# Mutating a nanobody against the flagellar protein FlbD

Target, FlbD from Clostridia: MIELTKINGVKILLNSSLIETVEETPDTVITLTDGKKVICKESRHEVKNLVKLTRQDYFREILNLDTLQKASE

Starting nanobody: EVQLVESGGGLVQPGGSLTLSCAASGFSFRLSVMAWYRQAPGKKRELVAGILNNGFAYYMDSVKGRFTISRDNAKNSVYLQMNSLRAEDTAVYYCAAISLIGDRLVAYWGQGTLVTVSS

Predicted complex (target, then binder):
């Protein structure tokens, strides 16, 4: 699940495994696997990064201090 | 300007409780992983807990069941509820924000708040 802000300001939790496509023209439109669409304030890249951060192996890796020290330099 | 300001540290007896708070500004808090780390005197800094923007939390085994990390995205704040405190929990506690900006991992750190667990 990722938390997004719809363009009307409403917060939602979206099951990221249901995302089929993400397009930005210039509004960010998420097309779900059932054909439904969500329009959100997050950019296409922000949606991608939120989905990446929900991966459990990645989440645990980025909490590692050695990884953070290399990244923060 | 990114700021992370920890508060709530202090002196507490073993078995006691404290709540740490971290107020954040200057970055997209709701898009970030938030975490607490600690550093005891003479030891390396270590992870305590981390939390995703959706509220999913990860804990180190040594604190699991005693500490609870939480966040309030509307208030740009992250919290650490510490229960059943032990002398080994004595440390400076640091709030951290971890973001992906493009493909780059970026981390921000607070200045820390001291927690002393002493009889």
């Amino acid at each position: 699940m990722i938390e997004l802000t719809k363009i009307n300001g409403v917060k939602i939790l979206l099951n990221s495994s249901l995302i089929e496509t993400v397009e930005e023209t210039p509004d960010t439109v998420i097309t779900l696997t059932d054909g439904k669409k969500v329009i959100c304030k997050e950019s296409r890249h922000e949606v991608k990064n939120l989905v990446k951060l929900t991966r459990q192996d990645y989440f645990r890796e980025i909490l590692n201090l050695d990884t953070l020290q290399k990244a923060s330099e | 300007e990114v700021q992370l300001v920890e508060s709530g540290g202090g002196l507490v007896q073993p078995g006691g409780s404290l709540t740490l708070s971290c107020a954040a500004s200057g970055f997209s808090f709701r898009l970030s992983v938030m975490a607490w780390y600690r550093q005891a005197p003479g030891k390396k800094r270590e992870l305590v807990a981390g939390i995703l923007n959706n509220g999913f939390a990860y804990y180190m085994d040594s604190v699991k069941g005693r500490f609870t990390i939480s966040r309030d995205n509307a208030k740009n704040s992250v919290y650490l509820q510490m229960n059943s405190l032990r002398a080994e929990d004595t440390a400076v506690y640091y709030c951290a924000a971890i973001s992906l900006i493009g493909d780059r991992l970026v981390a921000y750190w607070g200045q820390g708040t001291l927690v002393t667990v002493s009889s």

The site on FlbD is largely helical. It offers hydrophobic side chains (Leu50, Leu53, Phe59, Ile62, Leu63, Leu65 and Leu68), charged ones such as Glu42, Lys48 and Arg60, and an N-terminal strand that includes Glu3. The nanobody meets it with all three CDR loops and several framework residues. Numbering is sequential along each chain and follows no antibody scheme.

All structures and binding outcomes here come from computation, and none has been measured. Each variant is made from, and compared with, the best design so far, called the reference.

## F56N

Problem: Predict the effect of F56N on complex formation with the target.

Solution: Complex formation is predicted to be favoured. In CDR2, Phe56 rests against the target's Gln56 and Phe59, whereas Asn56 only grazes Phe59. Binder Leu100 also loses its backbone hydrogen bond to target Asn49. These losses do not explain the gain, but an aromatic ring appears unnecessary here. F56N is carried forward.

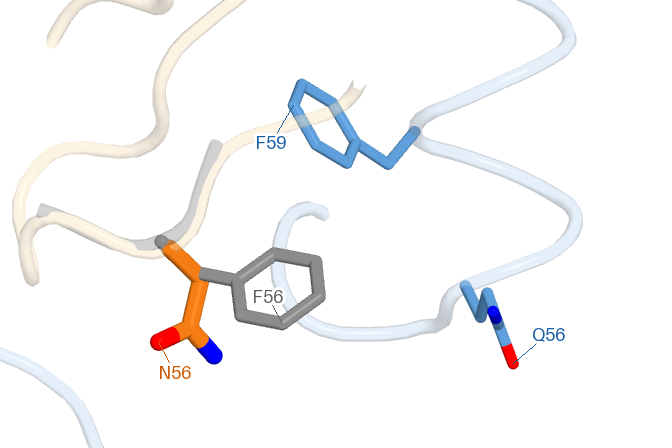
F56N beside target Gln56 and Phe59, with the old side chain gray, the new one orange and target residues blue. Throughout, dashed lines are the polar contacts of just the one model drawn; only those that persist from model to model count as bonds in the text.

## Y58E and S99T

Problem: Would the Y58E, S99T variant be preferred over the reference for engaging the target?

Solution: No; neither is predicted to bind better. The binder's Tyr58, in CDR2, lies against target Phe59, Arg60 and Leu63. Glutamate gives up Leu63 but forms a salt bridge with Arg60, plausibly an even trade of packing for charge pairing. CDR3 position 99 makes no lasting target contact as serine or threonine. The reference stays.

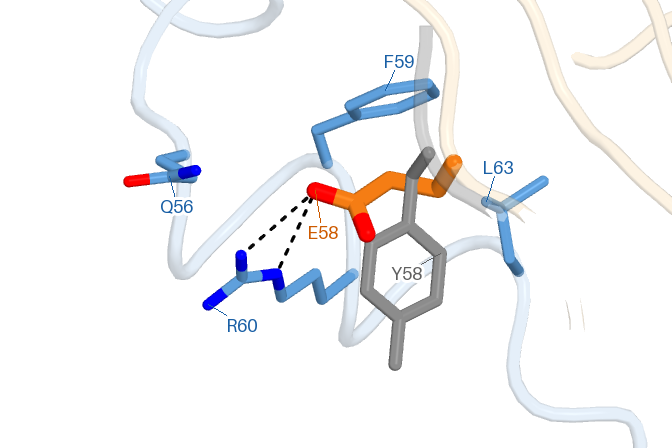
Y58E with target Gln56, Phe59, Arg60 and Leu63.

## N54G and S99T

Problem: Would swapping the reference for the N54G, S99T variant improve our hit?

Solution: Yes, a large predicted improvement. In CDR2, Asn54 touches target Met1 and hydrogen-bonds to its backbone. Gly54 merely brushes target Met1, Ile2, Glu3 and Leu13, while binder Leu52 gains contact with target Thr54. Glycine may let the loop settle more comfortably beside the target's N-terminus. Binder Thr99 again has no stable contact, but its contribution cannot be separated out. Both mutations are kept.

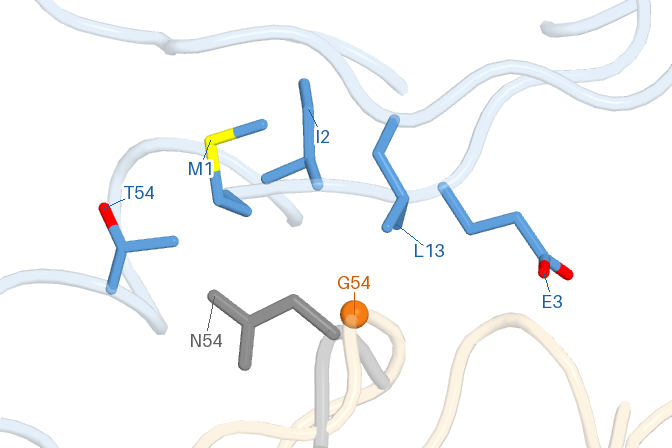
N54G with target Met1, Ile2, Glu3, Leu13 and Thr54.

## V33L and R104N

Problem: Would V33L with R104N compromise the binder's hold on the target?

Solution: Yes, severely, according to the prediction. Val33 in CDR1 sits against target Leu53, Phe59 and Ile62; leucine exchanges Leu53 for Leu63. Binder Leu52 and Tyr58 lose target Leu53 and Leu63 respectively, although binder Leu100 gains target Lys52. CDR3 position 104 has no steady contact either way, so crowding by the longer leucine is a likely but unproven cause. Neither mutation is kept.

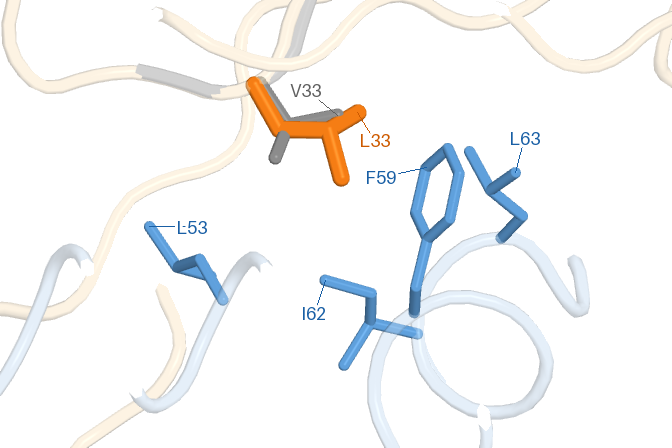
V33L with target Leu53, Phe59, Ile62 and Leu63.

## N53F and R104N

Problem: Is the N53F, R104N variant better, worse or the same as the reference for binding?

Solution: Far worse, as modelled. Asn53 in CDR2 contacts target Glu3 and Leu50 and hydrogen-bonds to the Glu3 backbone. Phenylalanine loses that bond and lies on target Leu50, Leu53 and Thr54, apparently displacing its neighbours: binder Val33 and Leu52 both lose target Leu53, and Leu52 also loses Thr54. Binder position 104 still makes no stable contact, but R104N appears in both this setback and the previous one, so it cannot be cleared. Both mutations are dropped.

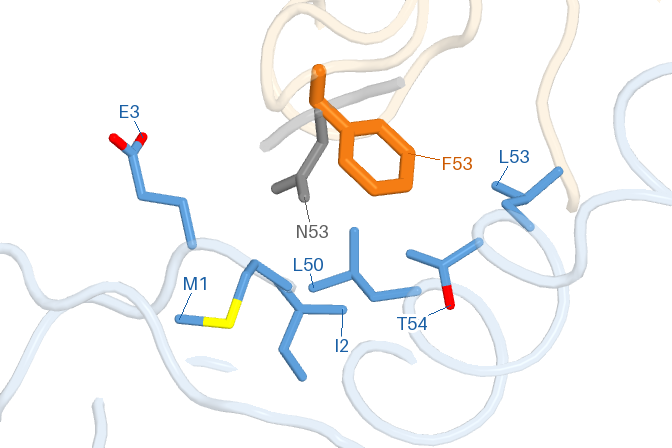
N53F with target Glu3, Leu50, Leu53 and Thr54.

## I98F

Problem: Does I98F weaken binding?

Solution: Yes, it is predicted to. Ile98 in CDR3 nestles against target Ile62 and Leu68. Phenylalanine keeps Leu68 but trades Ile62 for Leu63. Since both side chains are hydrophobic, shape probably matters, with the branched chain fitting better than a flat ring. Isoleucine stays.

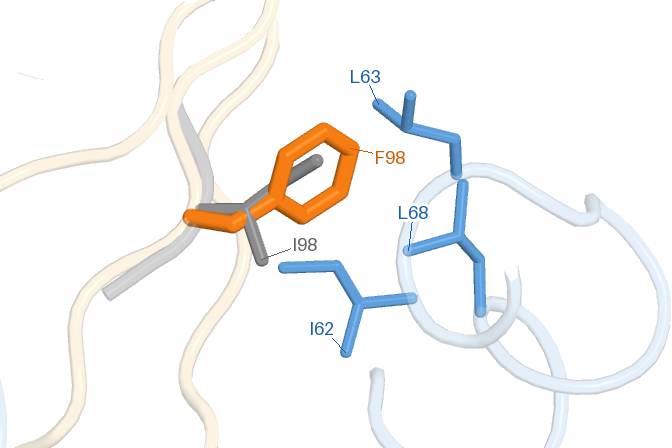
I98F with target Ile62, Leu63 and Leu68.

## N53Q and N56G

Problem: Predict the effect of N53Q with N56G on complex formation.

Solution: Complex formation is predicted to be disfavoured. Binder Gln53 preserves the hydrogen bond to target Glu3 and the packing on Glu3 and Leu50. Binder Asn56 skims target Met1 and Phe59, and Gly56 only the latter. Binder Leu52 loses target Leu53, while binder Leu100 gains target Lys52. These modest shifts neither explain the decline nor single out one mutation. The reference stands.

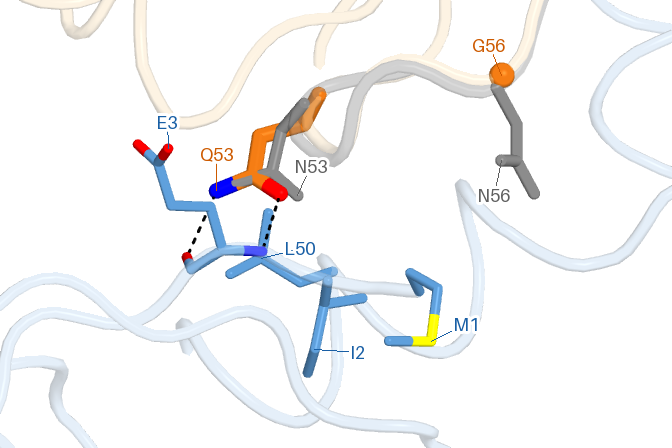
N53Q and N56G with target Met1, Ile2, Glu3 and Leu50.

## L105H

Problem: Would the L105H variant be preferred over the reference?

Solution: No, the reference is expected to bind better. Leu105 in CDR3 contacts target Ile62 and Ala71. Histidine keeps Ile62 and hydrogen-bonds to the target's Tyr58, but loses Ala71. Two other CDR3 links disappear: Gly102's backbone hydrogen bond to target Asn49 and Asp103's salt bridge to target Lys48. The new bond seems to come at the cost of the loop's seating, and leucine is retained.

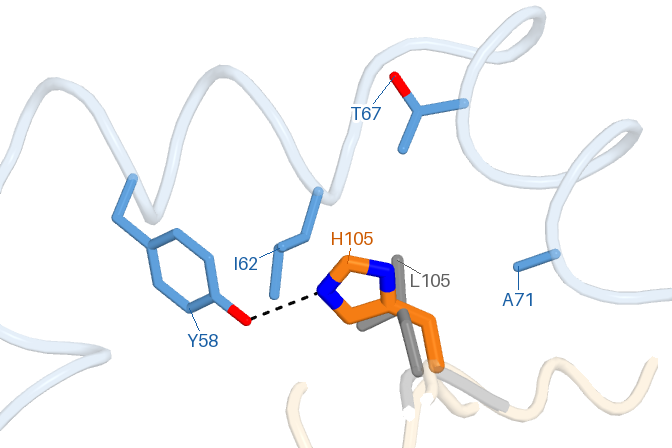
L105H with target Tyr58, Ile62, Thr67 and Ala71.

## N53Y and G54Y

Problem: Would switching to the N53Y, G54Y variant improve our hit?

Solution: No, a major predicted setback. In the reference, binder Asn53 bonds to the target's Glu3 backbone and binder Gly54 lies lightly against the same strand. The variant cannot be placed reliably, so its contacts are unknown. Adjacent tyrosines may be too bulky for this part of CDR2. Neither is kept.

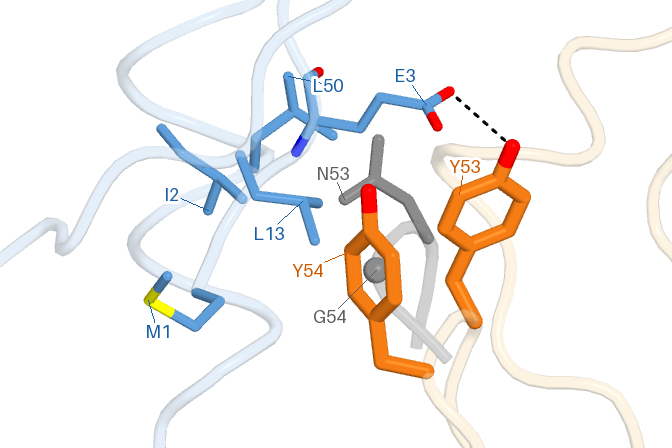
N53Y and G54Y with target Met1, Ile2, Glu3, Leu13 and Leu50.

## G50L and Y58H

Problem: Would G50L with Y58H compromise the binder's hold?

Solution: Yes, the modelled hold is much weaker. In CDR2, Gly50 scarcely meets target Phe59 and Leu63, whereas leucine reaches target Ile62. Binder His58 retains target Phe59 but loses Arg60 and Leu63. Binder Val33 comes away from target Phe59 and Ile62, and framework Tyr37 loses its hydrogen bond to the target's Leu63 backbone. New CDR3 contacts with target Lys52 and Tyr58 evidently fail to compensate. The added leucine may wedge the surfaces apart, though neither mutation is tested alone. Both are discarded.

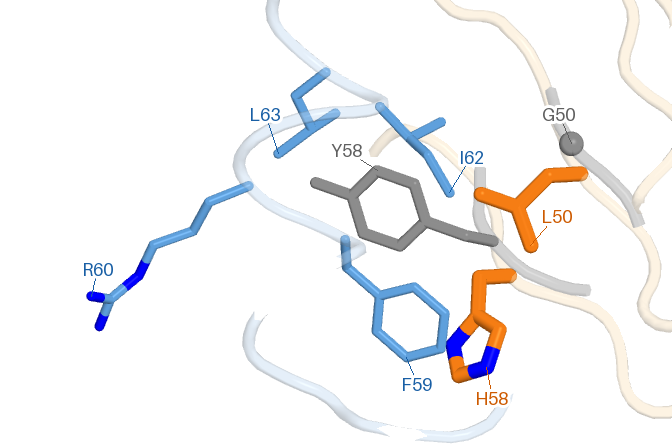
G50L and Y58H with target Phe59, Arg60, Ile62 and Leu63.

## L52D

Problem: Is the L52D variant better, worse or the same as the reference for binding?

Solution: Better, by prediction. Leu52 in CDR2 touches target Leu53, Thr54 and Phe59, and aspartate keeps the last two without forming a salt bridge. Binder Leu100 gains target Lys52, but that also happens in several poorer variants, so the contacts leave the gain unexplained. L52D joins the reference.

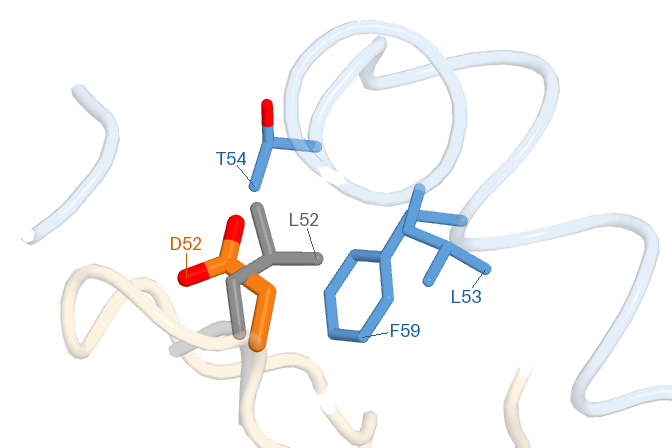
L52D with target Leu53, Thr54 and Phe59.

## Y58D

Problem: Does Y58D weaken binding?

Solution: No, predicted binding looks unaffected. Where the binder's tyrosine leans on target Phe59, Arg60 and Leu63, aspartate packs against Phe59 alone and forms a salt bridge with Arg60. As with glutamate, charge pairing seems to offset the lost packing. The reference is unchanged.

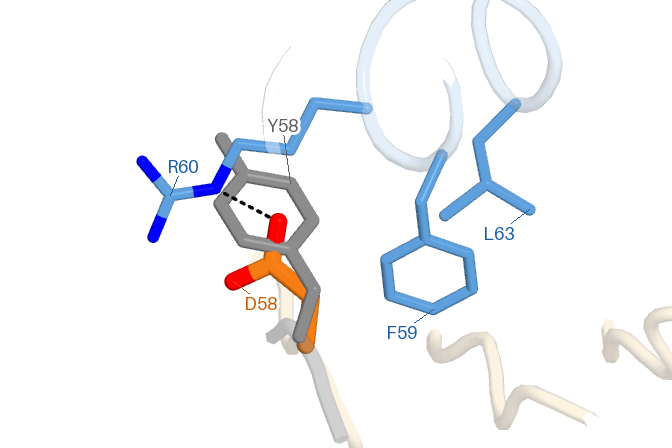
Y58D with target Phe59, Arg60 and Leu63.

## R30S

Problem: Predict the effect of R30S on complex formation.

Solution: It is predicted to leave complex formation about the same. Arg30 in CDR1 forms a salt bridge with target Glu42; serine loses it and only grazes target Leu50. The bridge may contribute little, as is common when water competes for both charges. Arginine remains.

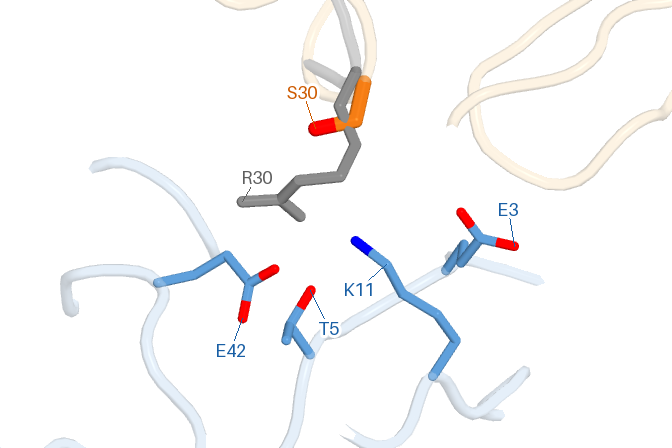
R30S with target Glu3, Thr5, Lys11 and Glu42.

## L105F

Problem: Would the L105F variant be preferred for engaging the target?

Solution: No, the reference is predicted to bind far better and is retained. Binder Leu105 fits against target Ile62 and Ala71, but with phenylalanine no dependable binding arrangement emerges. Together with L105H, this suggests that the spot accepts rings poorly, whether polar or hydrophobic.

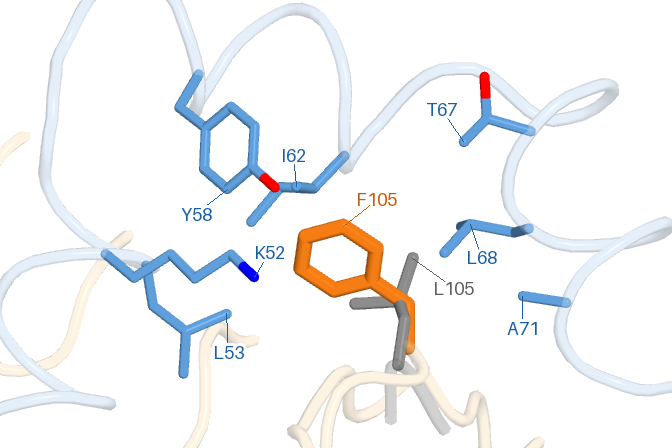
L105F with target Tyr58, Ile62, Thr67, Leu68 and Ala71.

## V33W

Problem: Would replacing the reference with the V33W variant improve our hit?

Solution: No, the computed result is a large setback. Binder Val33 lies among target Leu53, Phe59 and Ile62, while the tryptophan variant has no trustworthy placement. Limited room here would account for both this result and that of the V33L variant. Valine stays.

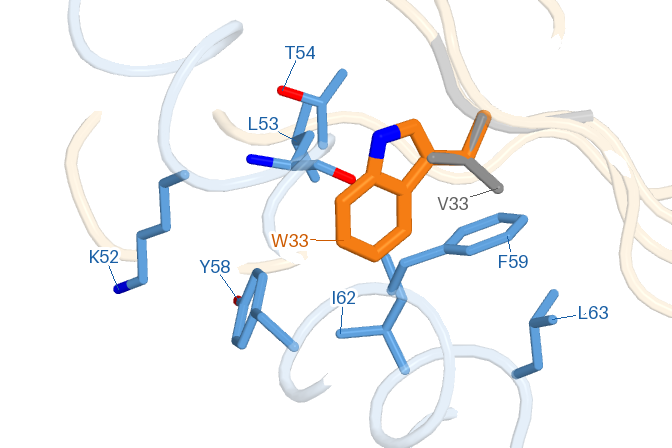
V33W, laid onto the reference's pose, with target Leu53, Phe59, Ile62 and Leu63.

## Y58Q and L105W

Problem: Would Y58Q with L105W compromise the binder's hold?

Solution: Yes, it is expected to loosen greatly. The modelled complex is too uncertain to show what replaces binder Tyr58's contacts with target Phe59, Arg60 and Leu63, or binder Leu105's with target Ile62 and Ala71. Earlier rings at position 105 make tryptophan the likelier cause, but this pair does not isolate it. Neither mutation is kept.

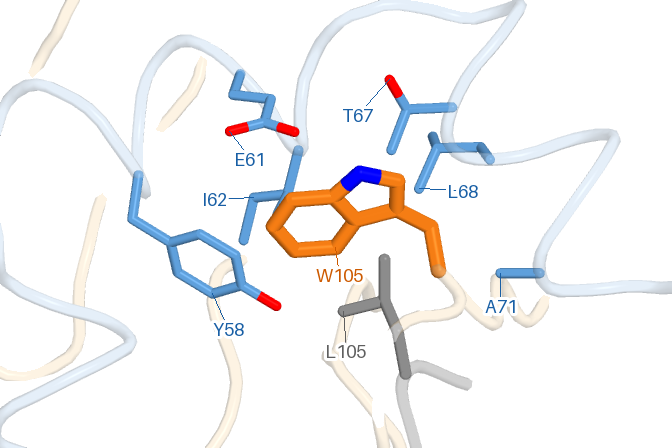
L105W, laid onto the reference's pose, with target Tyr58, Ile62, Leu68 and Ala71.

## The resulting design

The best design carries L52D, N54G, F56N and S99T. It is predicted to bind far better than the starting nanobody, with a confidently modelled interface.

Final sequence: EVQLVESGGGLVQPGGSLTLSCAASGFSFRLSVMAWYRQAPGKKRELVAGIDNGGNAYYMDSVKGRFTISRDNAKNSVYLQMNSLRAEDTAVYYCAAITLIGDRLVAYWGQGTLVTVSS

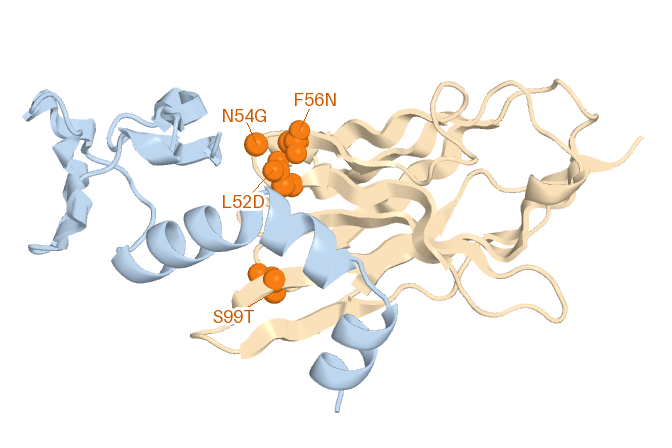
The whole final complex, with the target pale blue, the binder pale orange and side chains that differ from the start as orange spheres.

## What FlbD wants from a binder

The predictions favour aliphatic side chains of closely matched size around target Ile62, supplied by the binder's Val33, Ile98 and Leu105. Framework Tyr37, Arg45, Leu47 and Trp109, never varied, together cover target Leu63, Leu65 and Leu68. CDR3 adds packing through Leu100, and polar links from Gly102 and Asp103 to target Asn49 and Lys48.

In CDR2, the predictions favour small or polar residues: Gly50, Asp52, Gly54, Asn56 and an Asn53 that bonds to the target's Glu3 backbone. Some of these preferences rest only on paired mutations. Binder position 58 accepts tyrosine or an acidic partner for target Arg60, and position 30 can do without its salt bridge.

The main thing to avoid is added bulk. Every variant with a ring at binder position 98 or 105, or a larger side chain at 33, 50, 53 or 54, is predicted to bind less well.